Biochemist: This site on a Cyanophyceae nucleotidyltransferase mixes exposed hydrophobic side chains with charges of both signs, so a binder has to cover the former without stranding the latter. We start from a helical minibinder.

Target: MSSRSWQLRVQDILERIDAISELVIEVSFEDVQNNISLTKAILFDLLVIGEASANIDELIRQKYPEIPWRDIISMRNLVIHEYFRVSLEILWDTVKNDLPTLKQQLQNLLEKESQSSQ

Starting binder: EEDIDMLEFILVFFEMLQASFEEAKEIEDPERRRFRAEDLLAILEDLIEELEDDPPGDDEEAYEELEEEMKPFLEEIKEFLKELEEED

Modelled complex:
């Protein structure tokens, strides 16, 4: 029961990462600079990723320290409270470089936990 | 200056929260449906709190109208979560 709960939260995070990937299919950095609605949609999905990450059990987060939990959660707080400090370069770097790595790390986490049960 | 940008930011995010909540209601797994609604509630609560802590001086009517729309939506999500609890 409790292991299923945090695993469902990880699944929610993976779905939001996929949603961002869909938003930027064949999209360049120049396209993001010229499309405020796209930028805000990406920021919103990052908010959801951060909130879901904050709600994953602390013991699970400590077990997988290679996953940058603090950075993910901090991005959510930055977007809500100081959105004007989120540069488009940081946003684009997050989408292109950090999210694919995070996706792989979360998939490995789910795989390892399914193997260690029972 | 930043107040004008903040109002536009919050308005767009409020609209995205509303759309995301409608999608959340269609999630088949009841635990994932609850988790999504809880996450949206937490985000909305923080946006309302930000609006209340730093209200802009130049466009008070727009802020008040937005807050008046956001609070009923907050209650809608809370009622949805309460109904999910009662079904289980």
């Amino acid at each position: 029961m409790s292991s299923r709960s945090w695993q469902l939260r990880v699944q929610d995070i993976l779905e939001r990462i996929d949603a961002i990937s869909e938003l930027v299919i064949e999209v360049s950095f120049e396209d993001v600079q010229n499309n405020i609605s796209l930028t805000k949609a990406i920021l919103f999905d990052l908010l959801v990723i951060g909130e879901a990450s904050a709600n994953i059990d602390e013991l699970i987060r400590q077990k997988y320290p290679e996953i940058p939990w603090r950075d993910i959660i901090s991005m959510r707080n930055l977007v809500i409270h100081e959105y004007f400090r989120v540069s488009l370069e940081i946003l684009w770097d997050t989408v292109k470089n950090d999210l694919p790595t995070l996706k792989q790390q979360l998939q490995n986490l789910l795989e390892k936990e399914s193997q260690s049960s029972q | 200056e930043e107040d004008i940008d903040m109002l536009e930011f919050i308005l767009v995010f409020f609209e995205m929260l509303q759309a995301s909540f409608e999608e959340a209601k269609e999630i088949e797994d009841p635990e994932r449906r609850r988790f999504r609604a809880e996450d949206l509630l937490a985000i909305l609560e923080d946006l309302i709190e930000e609006l209340e802590d730093d209200p802009p001086g130049d466009d008070e009517e727009a802020y008040e109208e937005l807050e008046e729309e956001m609070k009923p939506f907050l209650e809608e999500i809370k009622e949805f979560l309460k109904e999910l609890e009662e079904e289980d």

Structural biologist: All the structures and binding outcomes here are computed; nothing is measured. The binder's first helix lies over target Lys40, Phe44 and Tyr83, and its second runs from target Leu8 and Arg9 past Glu51 to His81. Each mutant is built on the best design so far, the reference, and compared with it.

Biochemist: Would E2F + F9H + M16L tighten or loosen the grip on the target?

Structural biologist: Tighten it, by prediction, so this becomes the reference. Binder Phe9 lay against target Val79 and Tyr83, whereas His9 touches Ile36 and hydrogen-bonds to Lys40, plausibly a better match for a charged neighbor. Binder Leu16 keeps target Lys40 and Phe44, Phe2 finds no stable partner, and Ile10 gains target Tyr83 and Phe84. The credit can't be divided.

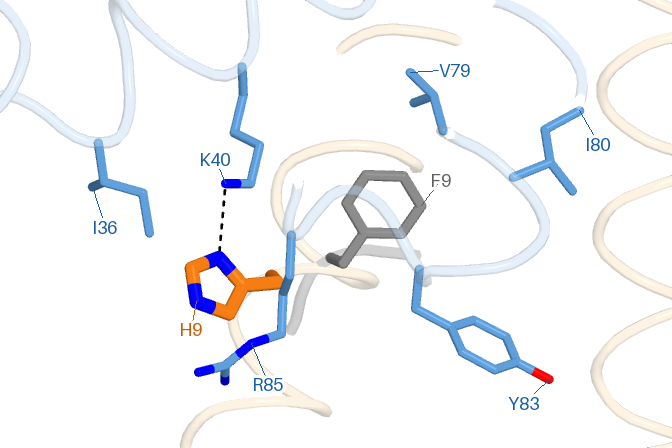
F9H near target Ile36, Lys40 and Tyr83, with the old side chain gray, the new one orange and target residues blue. Dashes in these pictures mark polar contacts in a single prediction; the text counts only contacts that most of the models share.

Biochemist: In which direction does M6W + L16F + L40W + E50L push binding?

Structural biologist: Sharply downward in the model. Binder Leu50 cannot make the hydrogen bond Glu50 had with target His81, and Trp6 trades target Arg85 for Phe84. Binder Phe16 and Trp40 still reach target Phe44, but their bulk may disturb the fit.

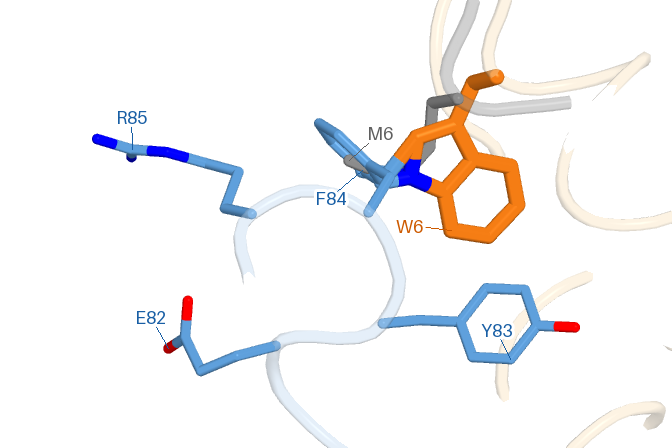
M6W beside target Tyr83, Phe84 and Arg85.

Biochemist: Does H9D + D39L leave the binder's affinity intact?

Structural biologist: No, predicted affinity drops steeply, even though binder Asp9 forms a salt bridge with target Lys40. In the second helix, Leu39 forfeits Asp39's salt bridge to target Arg9 and hydrogen bond to Asn55, a possible cause.

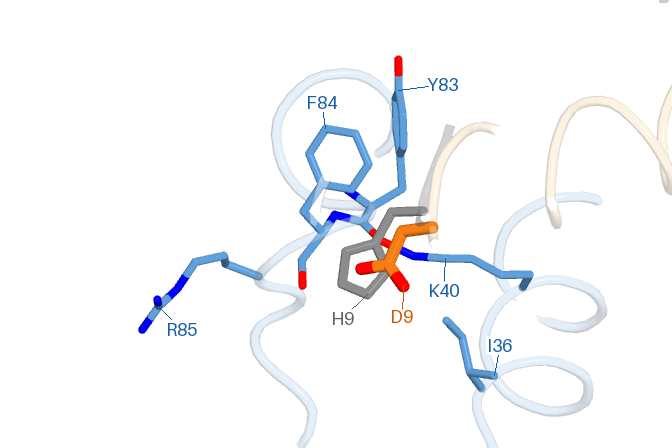
H9D beside target Ile36, Lys40 and Phe84.

Biochemist: Would F13E + D46E tighten or loosen the grip?

Structural biologist: It is expected to loosen greatly, and the binder shifts. Its Phe13 nestled among target Phe44, Leu47 and Phe84; Glu13 puts a charge into that oily patch, near the likewise negative target Glu51. Binder Glu46 also lacks Asp46's salt bridge to target Arg76.

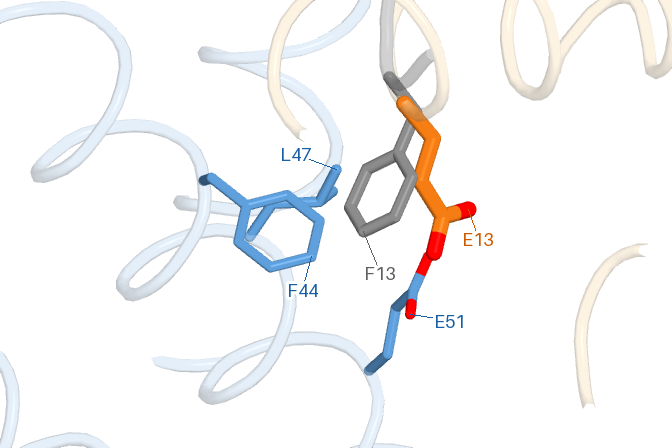
F13E near target Phe44, Leu47 and Glu51, with the old binder laid onto the new pose.

Biochemist: Which way does M6N + A42D + L47Q + E50D push binding?

Structural biologist: Downward, as modelled. Binder Met6 and Leu47 both leaned on target Tyr83, and their polar replacements largely let go. Binder Asp50 holds target His81 but loses Tyr83, while Asp42 brings like charge toward target Glu51.

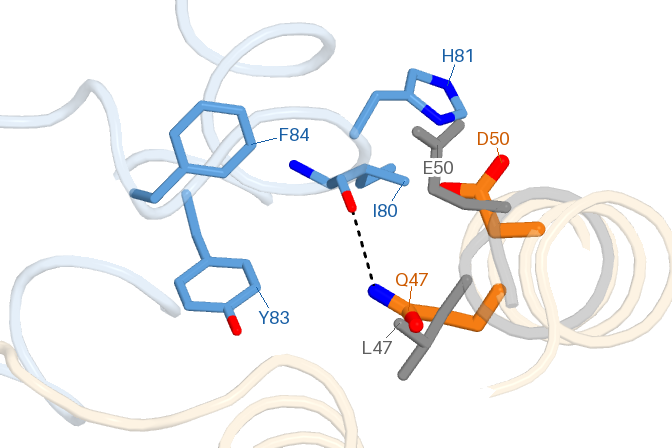
E50D and L47Q near target His81, Tyr83 and Phe84.

Biochemist: Does affinity survive D39N + D46A?

Structural biologist: No, computed affinity falls. Neutral binder Asn39 avoids repelling target Glu51 and hydrogen-bonds to Val48's backbone, but gives up Arg9 and Asn55. Binder Ala46 keeps target Ile80 without the Arg76 salt bridge. Either loss could matter.

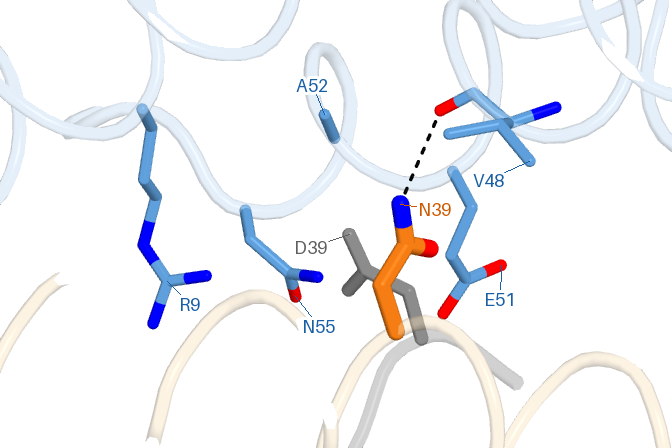
D39N among target Arg9, Val48, Glu51 and Asn55.

Biochemist: Would M6V + L17W + E31L + R32Y tighten or loosen the hold?

Structural biologist: The predicted hold is far looser, in a different pose. Binder Arg32 paired with target Asp12 and Glu15, which uncharged Tyr32 cannot do; it meets target Ala54's backbone instead. Binder Trp17 and Leu31 lose their partners, and Val6 moves to target Lys40 and Phe84.

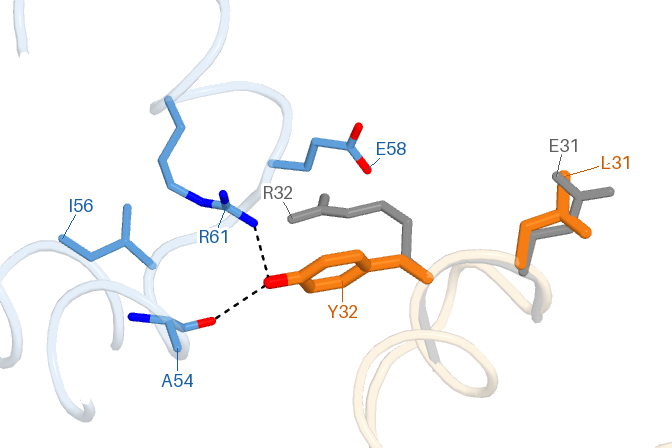
R32Y and E31L with target Ala54, Ile56, Glu58 and Arg61, the old binder laid onto the new pose.

Biochemist: In which direction does D5E + H9Q + I10D + R36Y move binding?

Structural biologist: Downward, in the prediction. Binder Gln9 preserves the hydrogen bond to target Lys40, Tyr36 still touches target Val48, and position 5 stays unengaged. Suspicion falls on binder Asp10, which abandons the target Tyr83 and Phe84 rings that Ile10 covered.

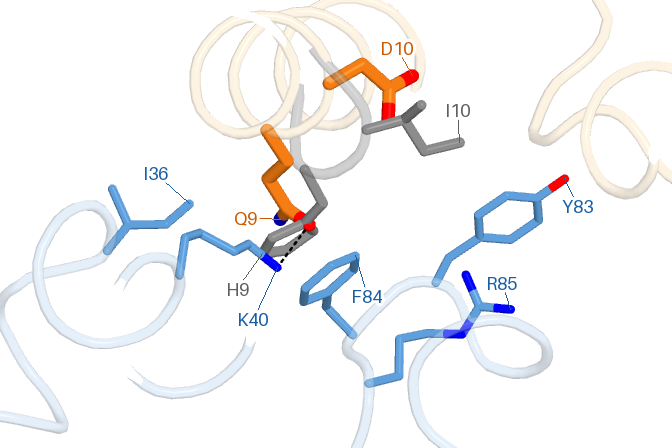
H9Q and I10D near target Lys40, Tyr83 and Phe84.

Biochemist: Does I10A + D39N + D46N leave affinity intact?

Structural biologist: No, modelled affinity plunges. Binder Ala10 seems too short to reach those rings. Binder Asn39 keeps target Asn55 this time but again loses Arg9, and Asn46 only grazes target Arg76.

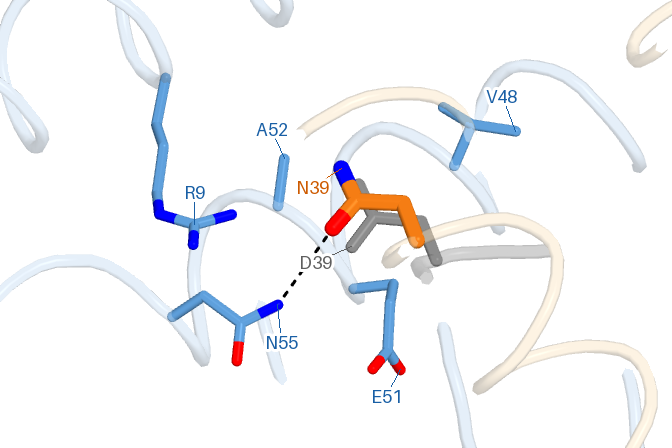
D39N near target Arg9, Glu51 and Asn55.

Biochemist: Would D5Q + I10Y + D29W + F35Q tighten or loosen the grip?

Structural biologist: Loosen it greatly, by prediction, and no reliable arrangement emerges. I can only say what is replaced: binder Phe35 covered target Ser5, Leu8 and Arg9, Ile10 met the target's rings, and Asp5 and Asp29 made little contact.

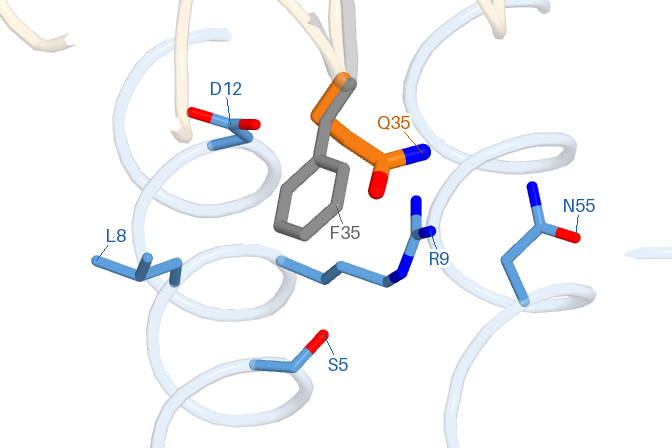
F35Q near target Ser5, Leu8 and Arg9, with the mutant laid onto the earlier design's pose.

Biochemist: Where does E31F + E38R + A42S + L51A push binding?

Structural biologist: Far downward in the model, with the binder displaced and all the mutated positions disengaged. Binder Glu38 paired with target Arg9, which an arginine would probably repel. Binder positions 31, 42 and 51 lose target Leu8, Glu51 and Tyr83, respectively.

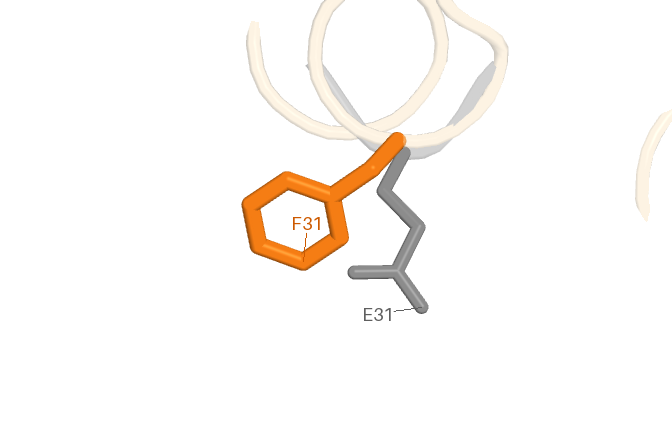
E31F with the old binder laid onto the new pose and no target residue close enough to draw.

Biochemist: Does L17F + P72A leave affinity intact?

Structural biologist: Predicted affinity actually increases, making this the reference. Binder Phe17 rests on target Phe44 as Leu17 did, and position 72 stays clear of the target, so the contacts don't explain the gain. Ring packing might help, as might removing a proline from the binder's third helix.

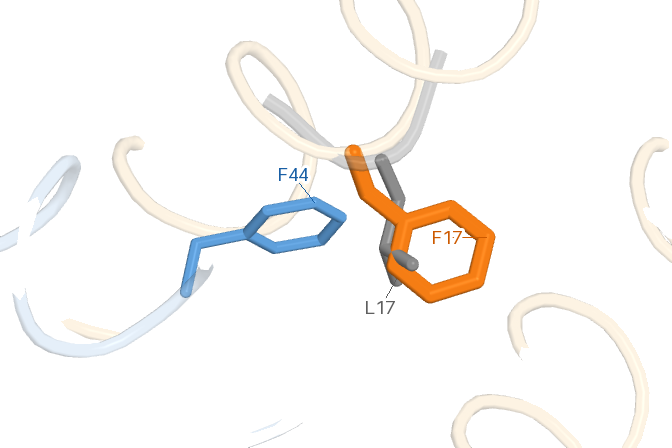
L17F beside target Phe44.

Biochemist: Would E1D + I4V + H9S + L16M tighten or loosen the grip?

Structural biologist: Neither, likely, according to the model, so the reference stands. Binder Ser9 still hydrogen-bonds to target Lys40, suggesting the ring is dispensable. Binder Met16 adds target Ser37, Val4 loses target Ile36, and position 1 had little contact to lose.

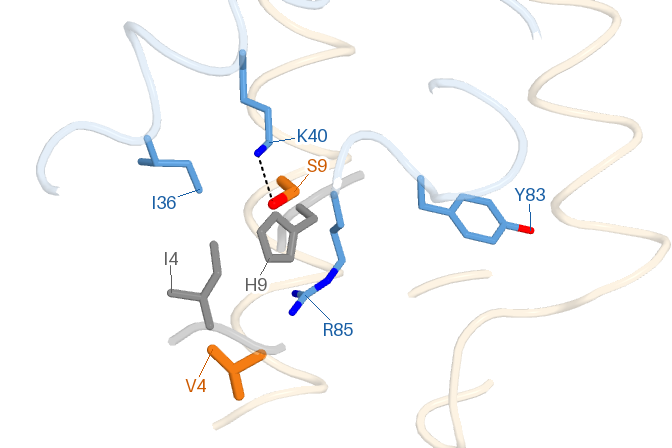
H9S and I4V near target Ile36, Lys40 and Arg85.

Biochemist: Which way does E31K + R32E + L47Y + P56K send binding?

Structural biologist: Steeply downward, as computed, with no trustworthy placement. Binder Glu31 paired with target Arg4, and Arg32 with target Asp12 and Glu15, so reversing their charges could turn attraction into repulsion. Binder Leu47 and Pro56, both against target Tyr83, are replaced too.

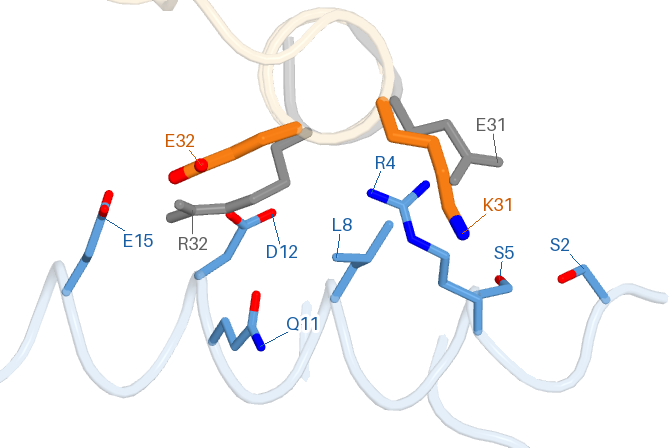
R32E and E31K near target Arg4, Asp12 and Glu15, with the mutant laid onto the earlier design's pose.

Biochemist: Is affinity intact after V12L + S20E + R34K + D46A?

Structural biologist: It is predicted to rise, and this becomes the reference. Binder Leu12 reaches target Ile36 where Val12 met Lys40, perhaps a better hydrophobic match. Binder Glu20 stays on target Phe44, and position 34 has no partner. Binder Ala46 drops the salt bridge to target Arg76, so that pairing looks optional, pointing to D39N in the earlier D39N + D46A loss, though the backgrounds differ.

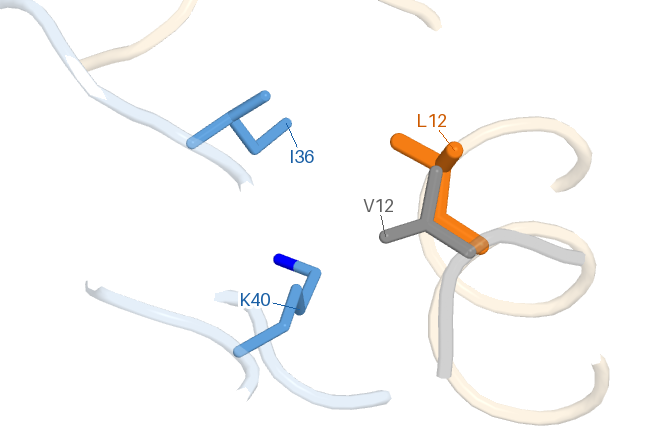
V12L beside target Ile36 and Lys40.

Biochemist: Would I10L + L51S tighten or loosen the hold?

Structural biologist: Loosen it, in the prediction. Binder Ser51 retains the backbone hydrogen bond to target Tyr83, but Leu10 keeps only Tyr83 of Ile10's rings. Binder Leu47 also loses target Phe84, and Pro56 leaves Tyr83. Shape seems to matter here, beyond oiliness.

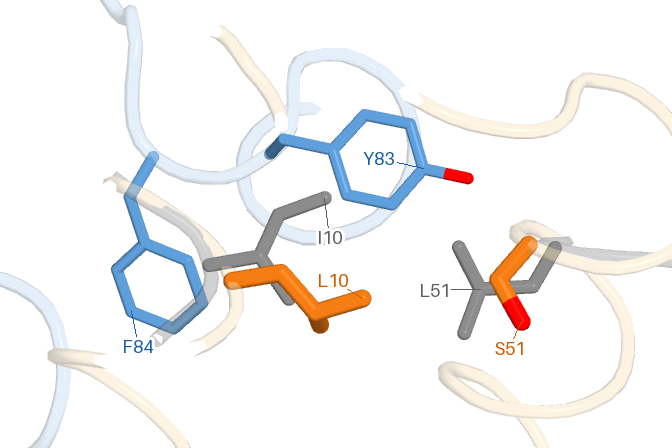
I10L and L51S beside target Tyr83 and Phe84.

Biochemist: In which direction does M6F + I10M + R36Y + E38N push binding?

Structural biologist: Downward, as modelled. Binder Phe6 keeps Met6's partners, and Tyr36 replaces a like-charge encounter with target Arg16 by a hydrogen bond. Against that, binder Met10 misses target Phe84 and Asn38 loses the salt bridge to target Arg9.

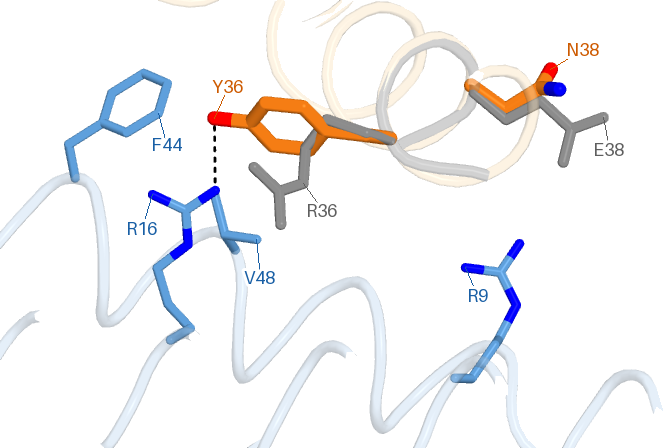
R36Y and E38N near target Arg9, Arg16 and Val48.

Biochemist: Does F13V + R36D + D39Y + A46W leave affinity intact?

Structural biologist: No, expected affinity falls severely, and the binder has no dependable position. The mutations shrink binder Phe13 in the hydrophobic patch, remove Asp39's charge beside target Arg9, reverse Arg36's charge and add bulk at 46. Any could contribute.

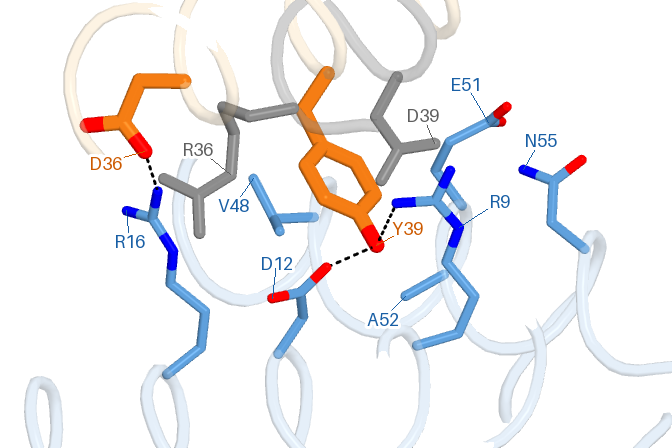
D39Y and R36D near target Arg9, Arg16 and Glu51, with the mutant laid onto the earlier design's pose.

Biochemist: Would F35V + A42G tighten or loosen the grip?

Structural biologist: Probably neither; predicted binding is about level, so the reference stays. Binder Val35 covers target Ser5, Leu8 and Arg9 as Phe35 did, suggesting a smaller hydrophobe suffices. Binder Gly42 merely brushes target Glu51, which Ala42 sat against.

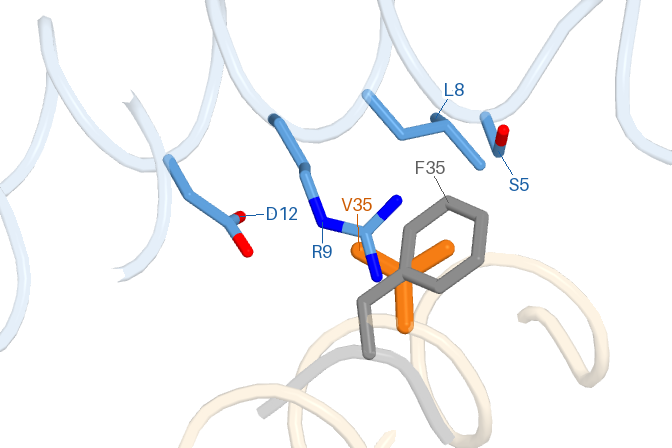
F35V beside target Ser5, Leu8 and Arg9.

Biochemist: Which design comes out best?

Structural biologist: The one carrying E2F + F9H + V12L + M16L + L17F + S20E + R34K + D46A + P72A, predicted to bind far better than the start. In its confidently modelled interface, binder Phe2 now lies against target Gln33 through Ile36, Thr39 and Leu88.

Final binder: EFDIDMLEHILLFFELFQAEFEEAKEIEDPERRKFRAEDLLAILEALIEELEDDPPGDDEEAYEELEEEMKAFLEEIKEFLKELEEED

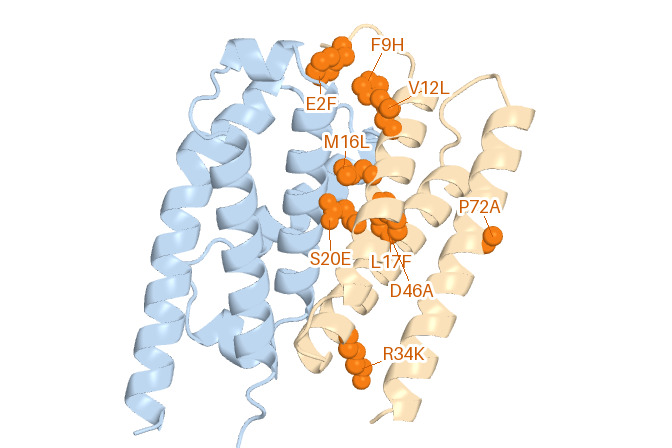
The whole final complex, target pale blue and binder pale orange, with side chains that differ from the start as orange spheres.

Biochemist: So what does this target want from a binder?

Structural biologist: The predictions favor close hydrophobic packing on target Phe44, Leu47, Tyr83 and Phe84, supplied by binder Phe13, Ile10, Met6 and Leu47. Every mutant replacing Ile10 fares worse. They also favor a neutral hydrogen-bonding side chain at binder position 9 for target Lys40, leucine at 12 for target Ile36, and a hydrophobe at 35 over target Leu8. Among charges, they favor binder Arg32 facing target Asp12 and Glu15, Glu38 and Asp39 facing target Arg9, and Glu50 at target His81; position 46 can do without one.

The models disfavor putting charged or polar groups in place of the central hydrophobes, removing or reversing those favored charges, and adding several bulky rings at once. Since the mutations always come in groups, each preference remains an inference.